# Nanobody design against a HicB family antitoxin

A binder for this site has to cover greasy side chains without stranding the charged ones among them. On the largely helical surface, a tryptophan, several leucines and a methionine lie between acids and amides. Burying nonpolar groups generally favors association, whereas burying a carboxylate is costly unless something replaces its hydrogen bonds to water.

The target is a type II toxin-antitoxin system HicB family antitoxin from Gemmatimonadota, possibly a single domain of it, and the binder is a nanobody (VHH). All structures and binding effects here are computed predictions, not measurements.

Target sequence: MSTKAENINYYMNLPYGERVLREVLEDGSSYYVARVVELEGCTSHGDTPAEALWNLQDAKLLYIETMLEDGLEPPLPRNQAVQRAT

Starting design: QVQLQESGGGLVQPGGSLRLSCIASGRTSGISGMGWFRQVPGKERTFVSGIISFNDKTYYVNSVKGRFTISRDRAKNTVYLQMNSLKPEDTAVYYCAAITSITRSKYWGQGTQVTVSS

Computed backbone of the complex, before any changes:
Amino acid sequence: MSTKAENINYYMNLPYGERVLREVLEDGSSYYVARVVELEGCTSHGDTPAEALWNLQDAKLLYIETMLEDGLEPPLPRNQAVQRAT
Amino acid sequence: QVQLQESGGGLVQPGGSLRLSCIASGRTSGISGMGWFRQVPGKERTFVSGIISFNDKTYYVNSVKGRFTISRDRAKNTVYLQMNSLKPEDTAVYYCAAITSITRSKYWGQGTQVTVSS
């Protein structure tokens, strides 16, 4: 049993805010950028909001894992409430 | 390296059901998520559904919500897509996908054809 694995699971289950925004490209096409509100720079993208959010979970895992490996504590969710981006 | 093998496609009437399976092999411990995309000839692959490895949280495109259910069997390294109430517009080649945190790349299976004839 790893203390790091327990810590990762703890943070991954916290109610971080997730926000999805539509980006429109020069040719008129669009894509979606998802981000974790409390985790600066933790972002992903996809062709639909659902895909972007699915990809975001991998980005969030890597973000949290990297912070913990560096001996840092990830920020906690600001208000402990789950924010839904749309 | 991750290898993905889909199965379960076929021909079905509107309103019918199919269950797709995808078995992962190779370096599966690095997989952070698995999911399904689909492709109609002449179009890009589009996301259908995904599941997250550590907590089993699920994601669906709106057009399949309530009809499709993604699930997995951890012991078999297998992800499933239960497709109910199938419509002709669900006709496509369905691809299994896996995301790994190490490479940040998607790995793809070979695809399985689903045909819903009216």

Numbering is sequential along each chain, with no antibody scheme applied. In the starting model, binder F37, F47, I52, Y59 and I99 gather around target W54. Binder S32 hydrogen-bonds to target D58, and binder Y59 to target Q57. Each trial makes its replacements in the running best, initially the starting design.

## Trial 1: G33S

Binder G33, in CDR1, only grazes target W54. Computationally, the binder carrying G33S binds comparably to the running best, and the glycine stays. The serine rests against target W54 and hydrogen-bonds to target D58, but a backbone hydrogen bond from binder I51 to target W54 disappears. Gain and loss may cancel.

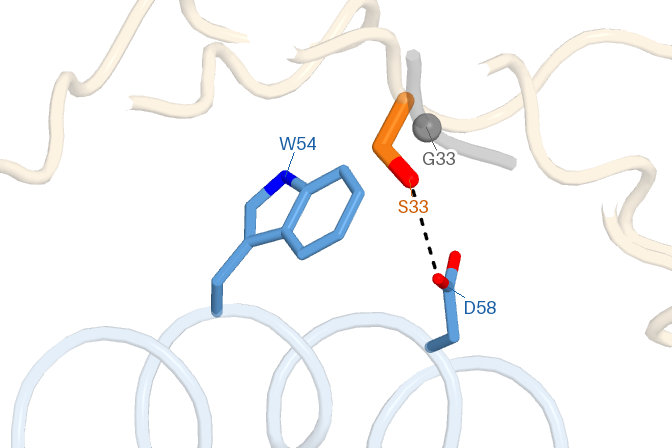
G33S beside target W54 and D58, with the old side chain in gray, the new one in orange and target residues in blue. Here and below, any dashes link polar atoms that lie close in one sampled model; a bond that most other predictions lack is treated as absent in the text.

## Trial 2: G50A

Binder G50, in CDR2, lies at the edge of contact with target W54. The G50A variant's predicted engagement with the target weakens, so it is set aside. The model cannot place this binder reliably. Glycine may leave room for the tryptophan that even a methyl group intrudes on.

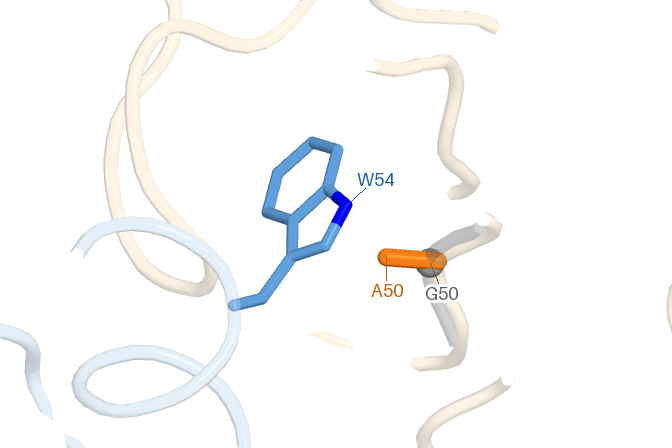
G50A, laid onto the earlier design's pose, near target W54.

## Trial 3: F54I+K106R

Binder F54, in CDR2, rests on target M12, while binder K106, in CDR3, brushes target E51, W54 and N55. The predicted result of F54I+K106R is enhanced binding, and the pair enters the running best.

The isoleucine contacts target N9 as well as M12. The arginine forms a salt bridge with target E51 and a hydrogen bond to target N55, plausibly because its broad guanidinium offers more donors than lysine's amine. This trial cannot divide the credit between them.

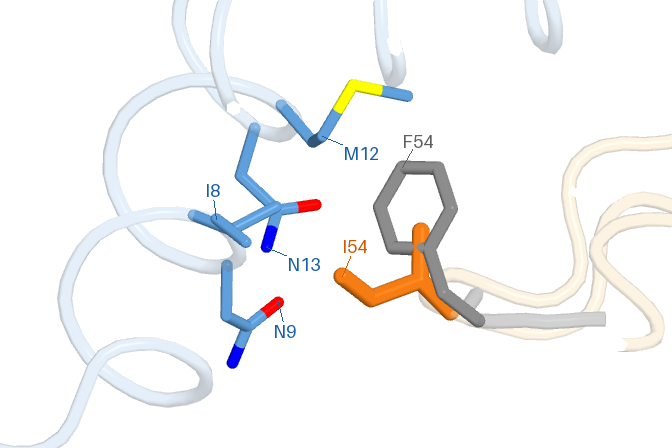
F54I with target I8, N9, M12 and N13.

## Trial 4: N55D

Binder N55, in CDR2, makes glancing contact with target M12 and N13. In the calculations, N55D seems to hurt binding greatly, and it is dropped. No dependable binding position emerges. Such light contacts do not explain the size of the loss, though added negative charge may suit this acidic target poorly.

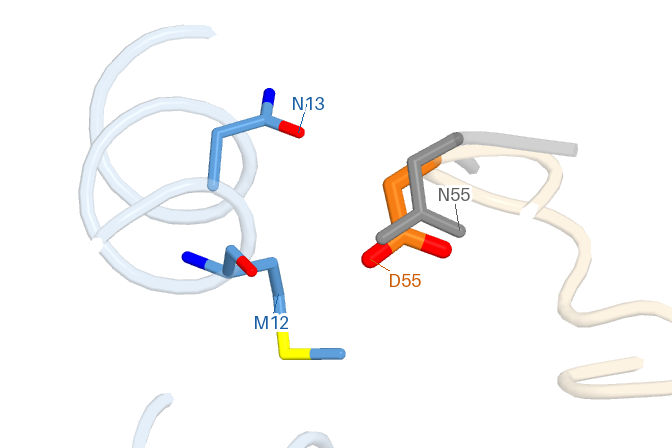
Binder N55D near target M12 and N13.

## Trial 5: I99N

Binder I99, in CDR3, lies against target W54 and D58. Our calculations indicate that I99N strongly favors complex formation, and it is carried forward. Asparagine keeps both contacts and adds a hydrogen bond to target D58. The likely reason is that a carboxylate formerly pressed against hydrocarbon now has a polar partner.

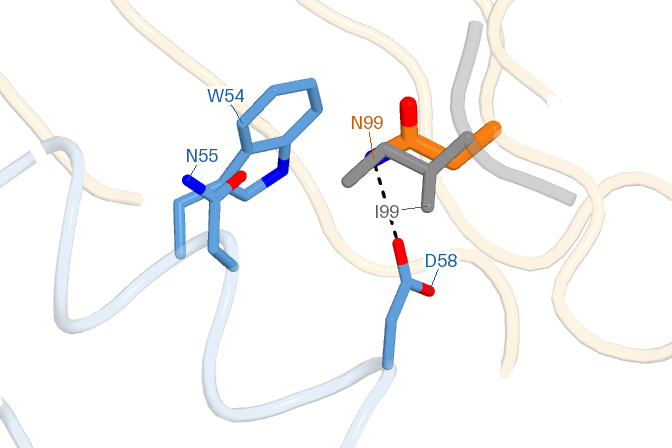
I99N with target W54, N55 and D58.

## Trial 6: R106A

In the current model, binder R106 leans on target W54 and hydrogen-bonds to target N55, without the earlier salt bridge. Set against the running best, R106A is predicted to underperform, and arginine stays. Alanine makes no lasting contact. Binder V61 gains contact with target T48, and binder S101 with target L61, but apparently these do not make up for the arginine.

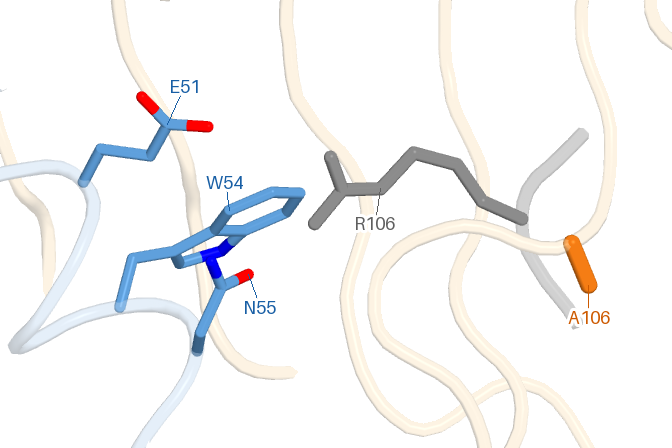
R106A with target E51, W54 and N55.

## Trial 7: I52L

Binder I52, in CDR2, sits against target W54 and Q57. Computationally, the binder carrying I52L compares unfavorably with the running best and is not kept. Leucine holds on to target Q57 but loses W54. The two side chains are isomers, so the position of the branch probably decides whether the tryptophan is covered.

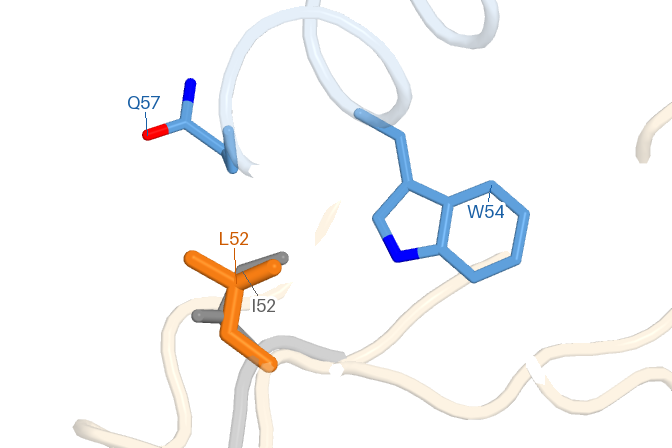
I52L with target W54 and Q57.

## Trial 8: S101A

Binder S101, in CDR3, skims target D58 and L61. The S101A variant's predicted engagement with the target strengthens, making it the running best. Alanine settles against both residues. Binder I102 also gains contact with target L61 and E65, and binder V61 with target T48. Removing a hydroxyl that had no evident partner on the target may let the loop sit closer.

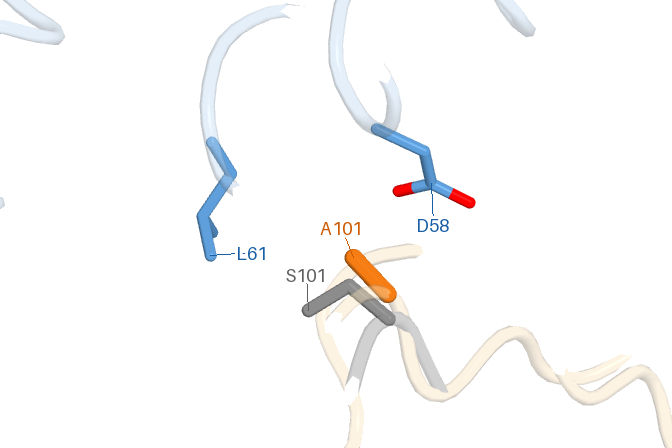
S101A with target D58 and L61.

## Trial 9: G50L

Binder G50 still has only marginal contact with target W54. G50L is predicted to impair binding severely and is discarded. The model finds no trustworthy arrangement of the complex. Leucine costs more than alanine did, which fits the idea of a tight space beside the tryptophan.

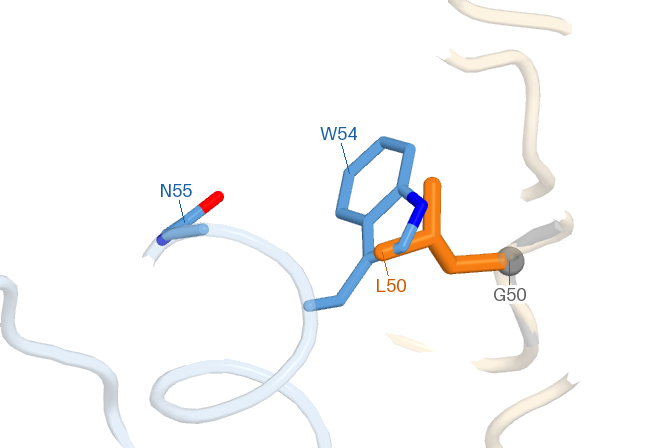
G50L, laid onto the earlier design's pose, near target W54 and N55.

## Trial 10: I102L

Binder I102, in CDR3, contacts target L61 and E65. The I102L change seems to do little to predicted binding, so isoleucine remains. Leucine keeps those contacts and also reaches target L62, with no clear benefit. This patch appears less particular about branching than the one under binder I52.

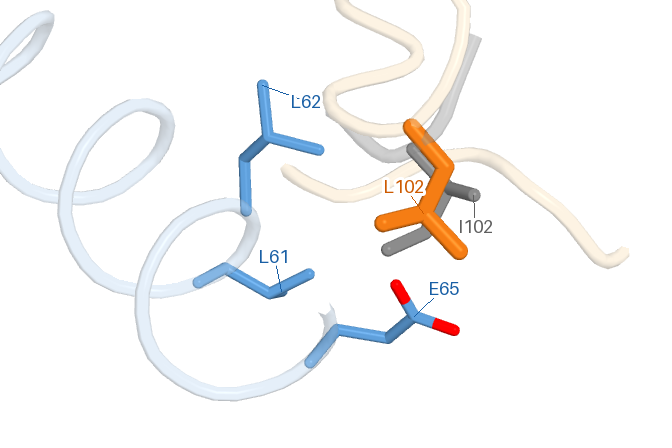
I102L with target L61, L62 and E65.

## Trial 11: R106K

Binder R106 lies along target W54 and hydrogen-bonds to target N55. Our calculations indicate that R106K disfavors complex formation, and arginine is retained.

Lysine only brushes those residues. Binder I102 loses target L61 and binder R104 loses target L62, although the backbone hydrogen bond from binder I51 to target W54 returns. Positive charge alone appears insufficient. This suggests that arginine contributed in trial 3, while leaving the effect of F54I open.

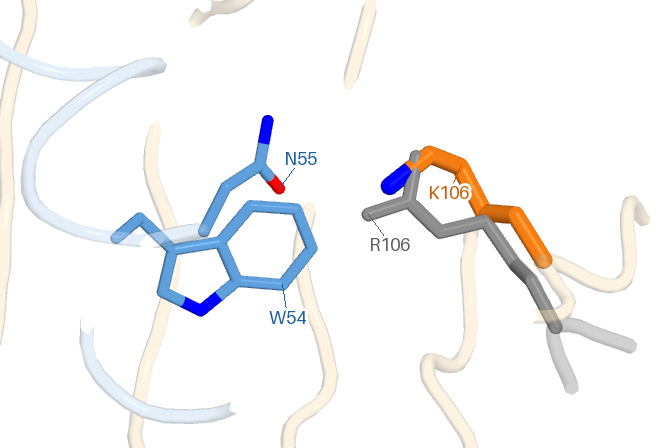
R106K with target W54 and N55.

## Trial 12: T100N

Binder T100, in CDR3, has no persistent contact with the target. T100N is predicted to match the running best, which stays unchanged. Asparagine finds no partner either, probably explaining the indifference. Neighboring binder N99 loses its close packing with target D58 at no evident cost.

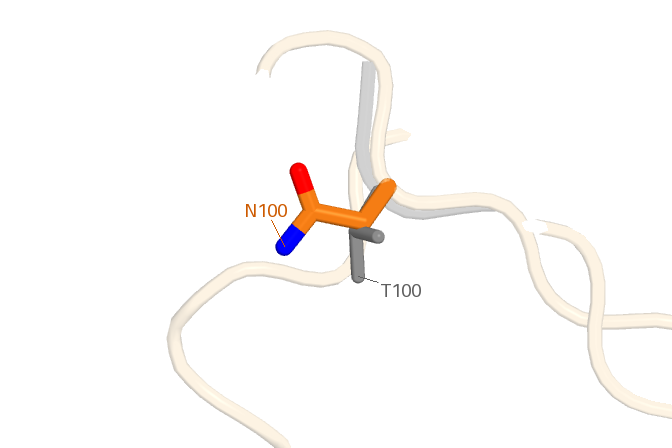
T100N, with no target residue close enough to be drawn.

## Trial 13: G33E

Binder G33 lies just within reach of target W54. Computationally, the binder carrying G33E binds less well than the running best and is rejected.

Glutamate contacts target W54 and D58 and hydrogen-bonds to the D58 backbone, but it brings like charges together. Binder I52 also loses target W54, and binder N99 no longer rests against target W54 or D58. Repulsion and crowding are likely causes, since the smaller, neutral serine was tolerated.

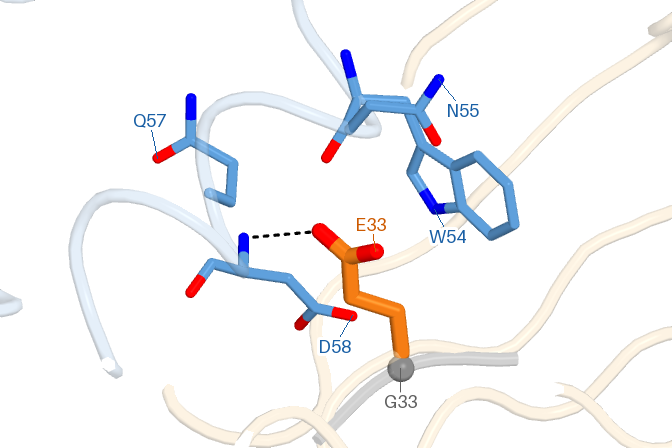
G33E with target W54, N55, Q57 and D58.

## Trial 14: I51V

Binder I51, in CDR2, has only slight contact with target W54. The I51V variant's predicted engagement with the target holds steady, and it is not adopted. Valine's contact is just as faint. The hydrogen bond seen here in some models uses the backbone, so the side chain probably contributes little to the interface.

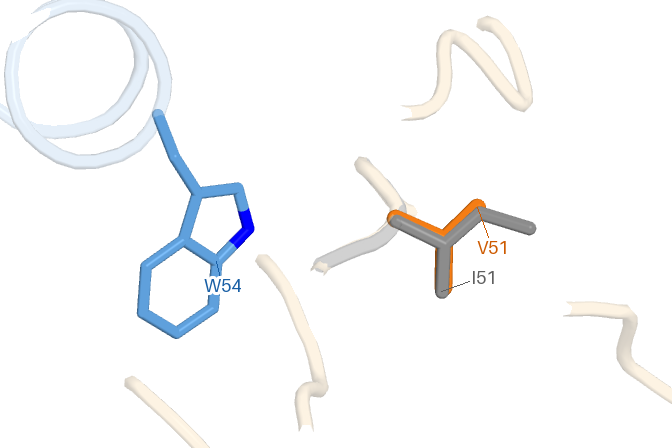
I51V near target W54.

## Trial 15: I54H

Binder I54 rests against target N9 and M12. I54H has no net predicted effect on binding, and isoleucine stays. Histidine keeps target M12 but gives up N9, which suggests that the N9 contact matters little. Phenylalanine, isoleucine and histidine all reach the methionine.

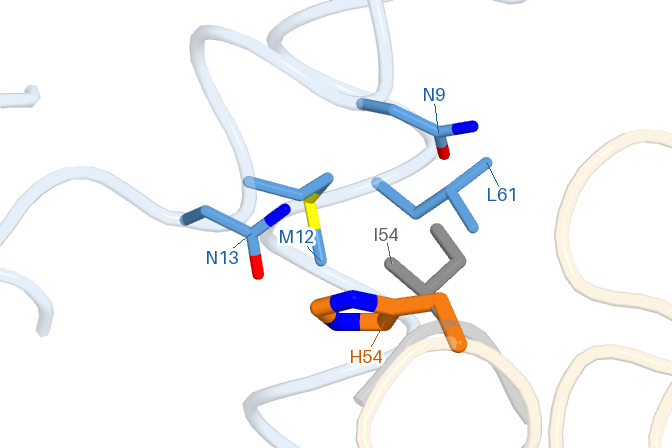
I54H with target N9, M12, N13 and L61.

## Trial 16: G50I+A101F

Binder G50 borders target W54, and binder A101 fits against target D58 and L61. In the calculations, G50I+A101F seems to hurt binding greatly, and neither replacement is kept. The binder's placement becomes uncertain. The earlier results at position 50 suggest that G50I could account for this alone, so the effect of A101F is unknown.

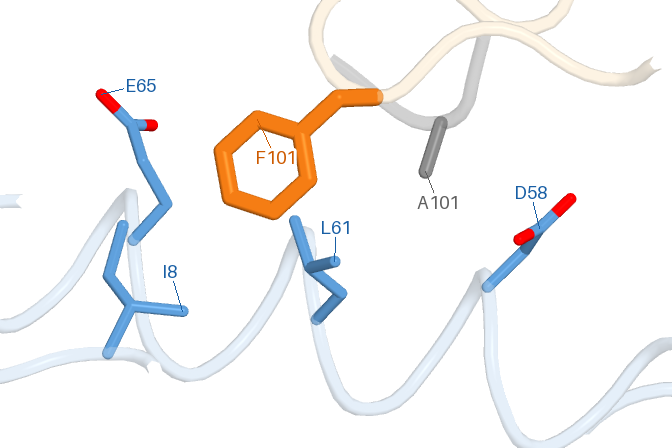
A101F, laid onto the earlier design's pose, near target I8, D58, L61 and E65.

## Trial 17: S105T

Binder S105, in CDR3, makes no regular contact with the target. Our calculations indicate that S105T is neutral toward complex formation, and serine remains. Threonine also stays clear of the target, so its extra methyl group presumably has nothing to act on.

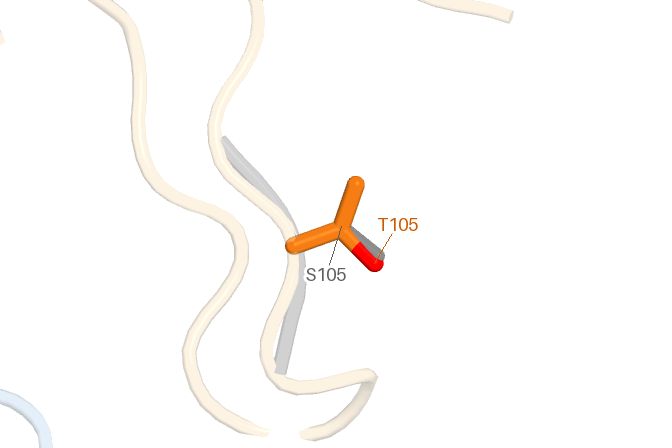
S105T, with no target residue near enough to be drawn.

## Trial 18: R104K

Binder R104, in CDR3, lies against target L62. R104K is predicted to stand level with the running best and is not carried forward. Lysine keeps the same contact. A leucine offers no hydrogen-bonding side chain, so the hydrocarbon stem of either residue probably serves.

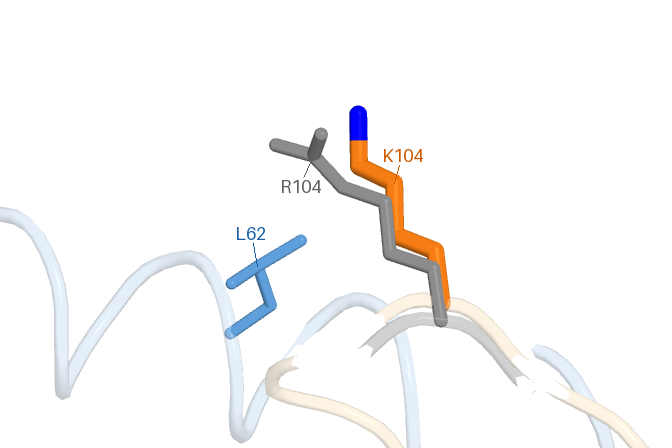
R104K with target L62.

## Trial 19: N99S

Binder N99 sits against target W54 and D58 and hydrogen-bonds to D58. Computationally, the binder carrying N99S binds about as well as the running best, so asparagine stays. Serine gives up the packing but keeps the hydrogen bond. This supports the inference that I99N helped mainly by giving the aspartate a donor.

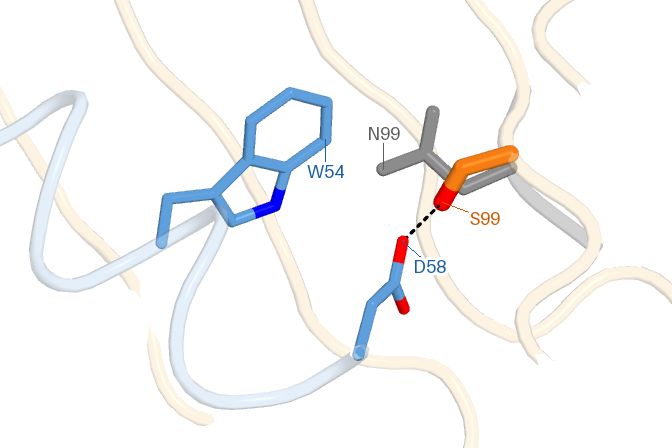
N99S with target W54 and D58.

## What this target wants from a binder

The overall best design comes from trial 8. It carries F54I+I99N+S101A+K106R, has a confidently modelled interface, and is predicted to bind far better than the starting design.

Final design: QVQLQESGGGLVQPGGSLRLSCIASGRTSGISGMGWFRQVPGKERTFVSGIISINDKTYYVNSVKGRFTISRDRAKNTVYLQMNSLKPEDTAVYYCAANTAITRSRYWGQGTQVTVSS

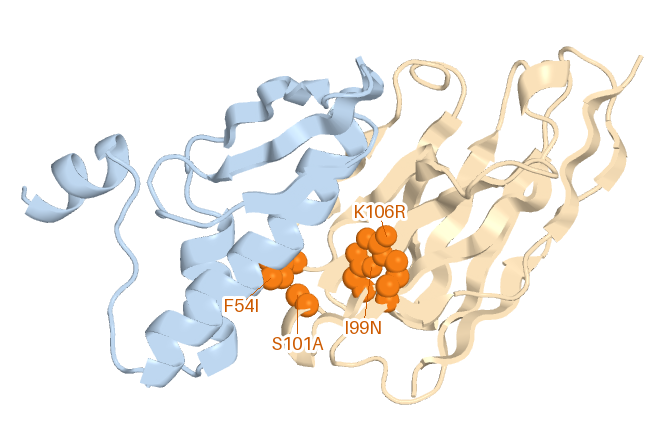
The whole final complex, with the target in pale blue, the binder in pale orange and side chains that differ from the start as orange spheres.

The predictions favor a close fit around target W54. Binder F37, F47 and Y59 supply aromatic contacts, though none was varied. Binder position 52 does better with isoleucine than leucine, and position 50 with glycine than anything else tried. Position 106 favors arginine, which both covers target W54 and hydrogen-bonds to target N55.

Target D58 appears to want neutral hydrogen-bond donors, with asparagine or serine at binder position 99 alongside binder S32. Next to target L61, the predictions favor alanine over serine at binder position 101 and accept either isoleucine or leucine at 102. Binder positions 51, 54, 100, 104 and 105 tolerate the single replacements tried.

The predictions argue against adding a side chain at binder position 50, placing acids at 33 or 55, losing the arginine at 106, or facing target D58 with only hydrocarbon at 99. Additional contacts seem of little use when they displace the binder residues already fitted around target W54 and D58.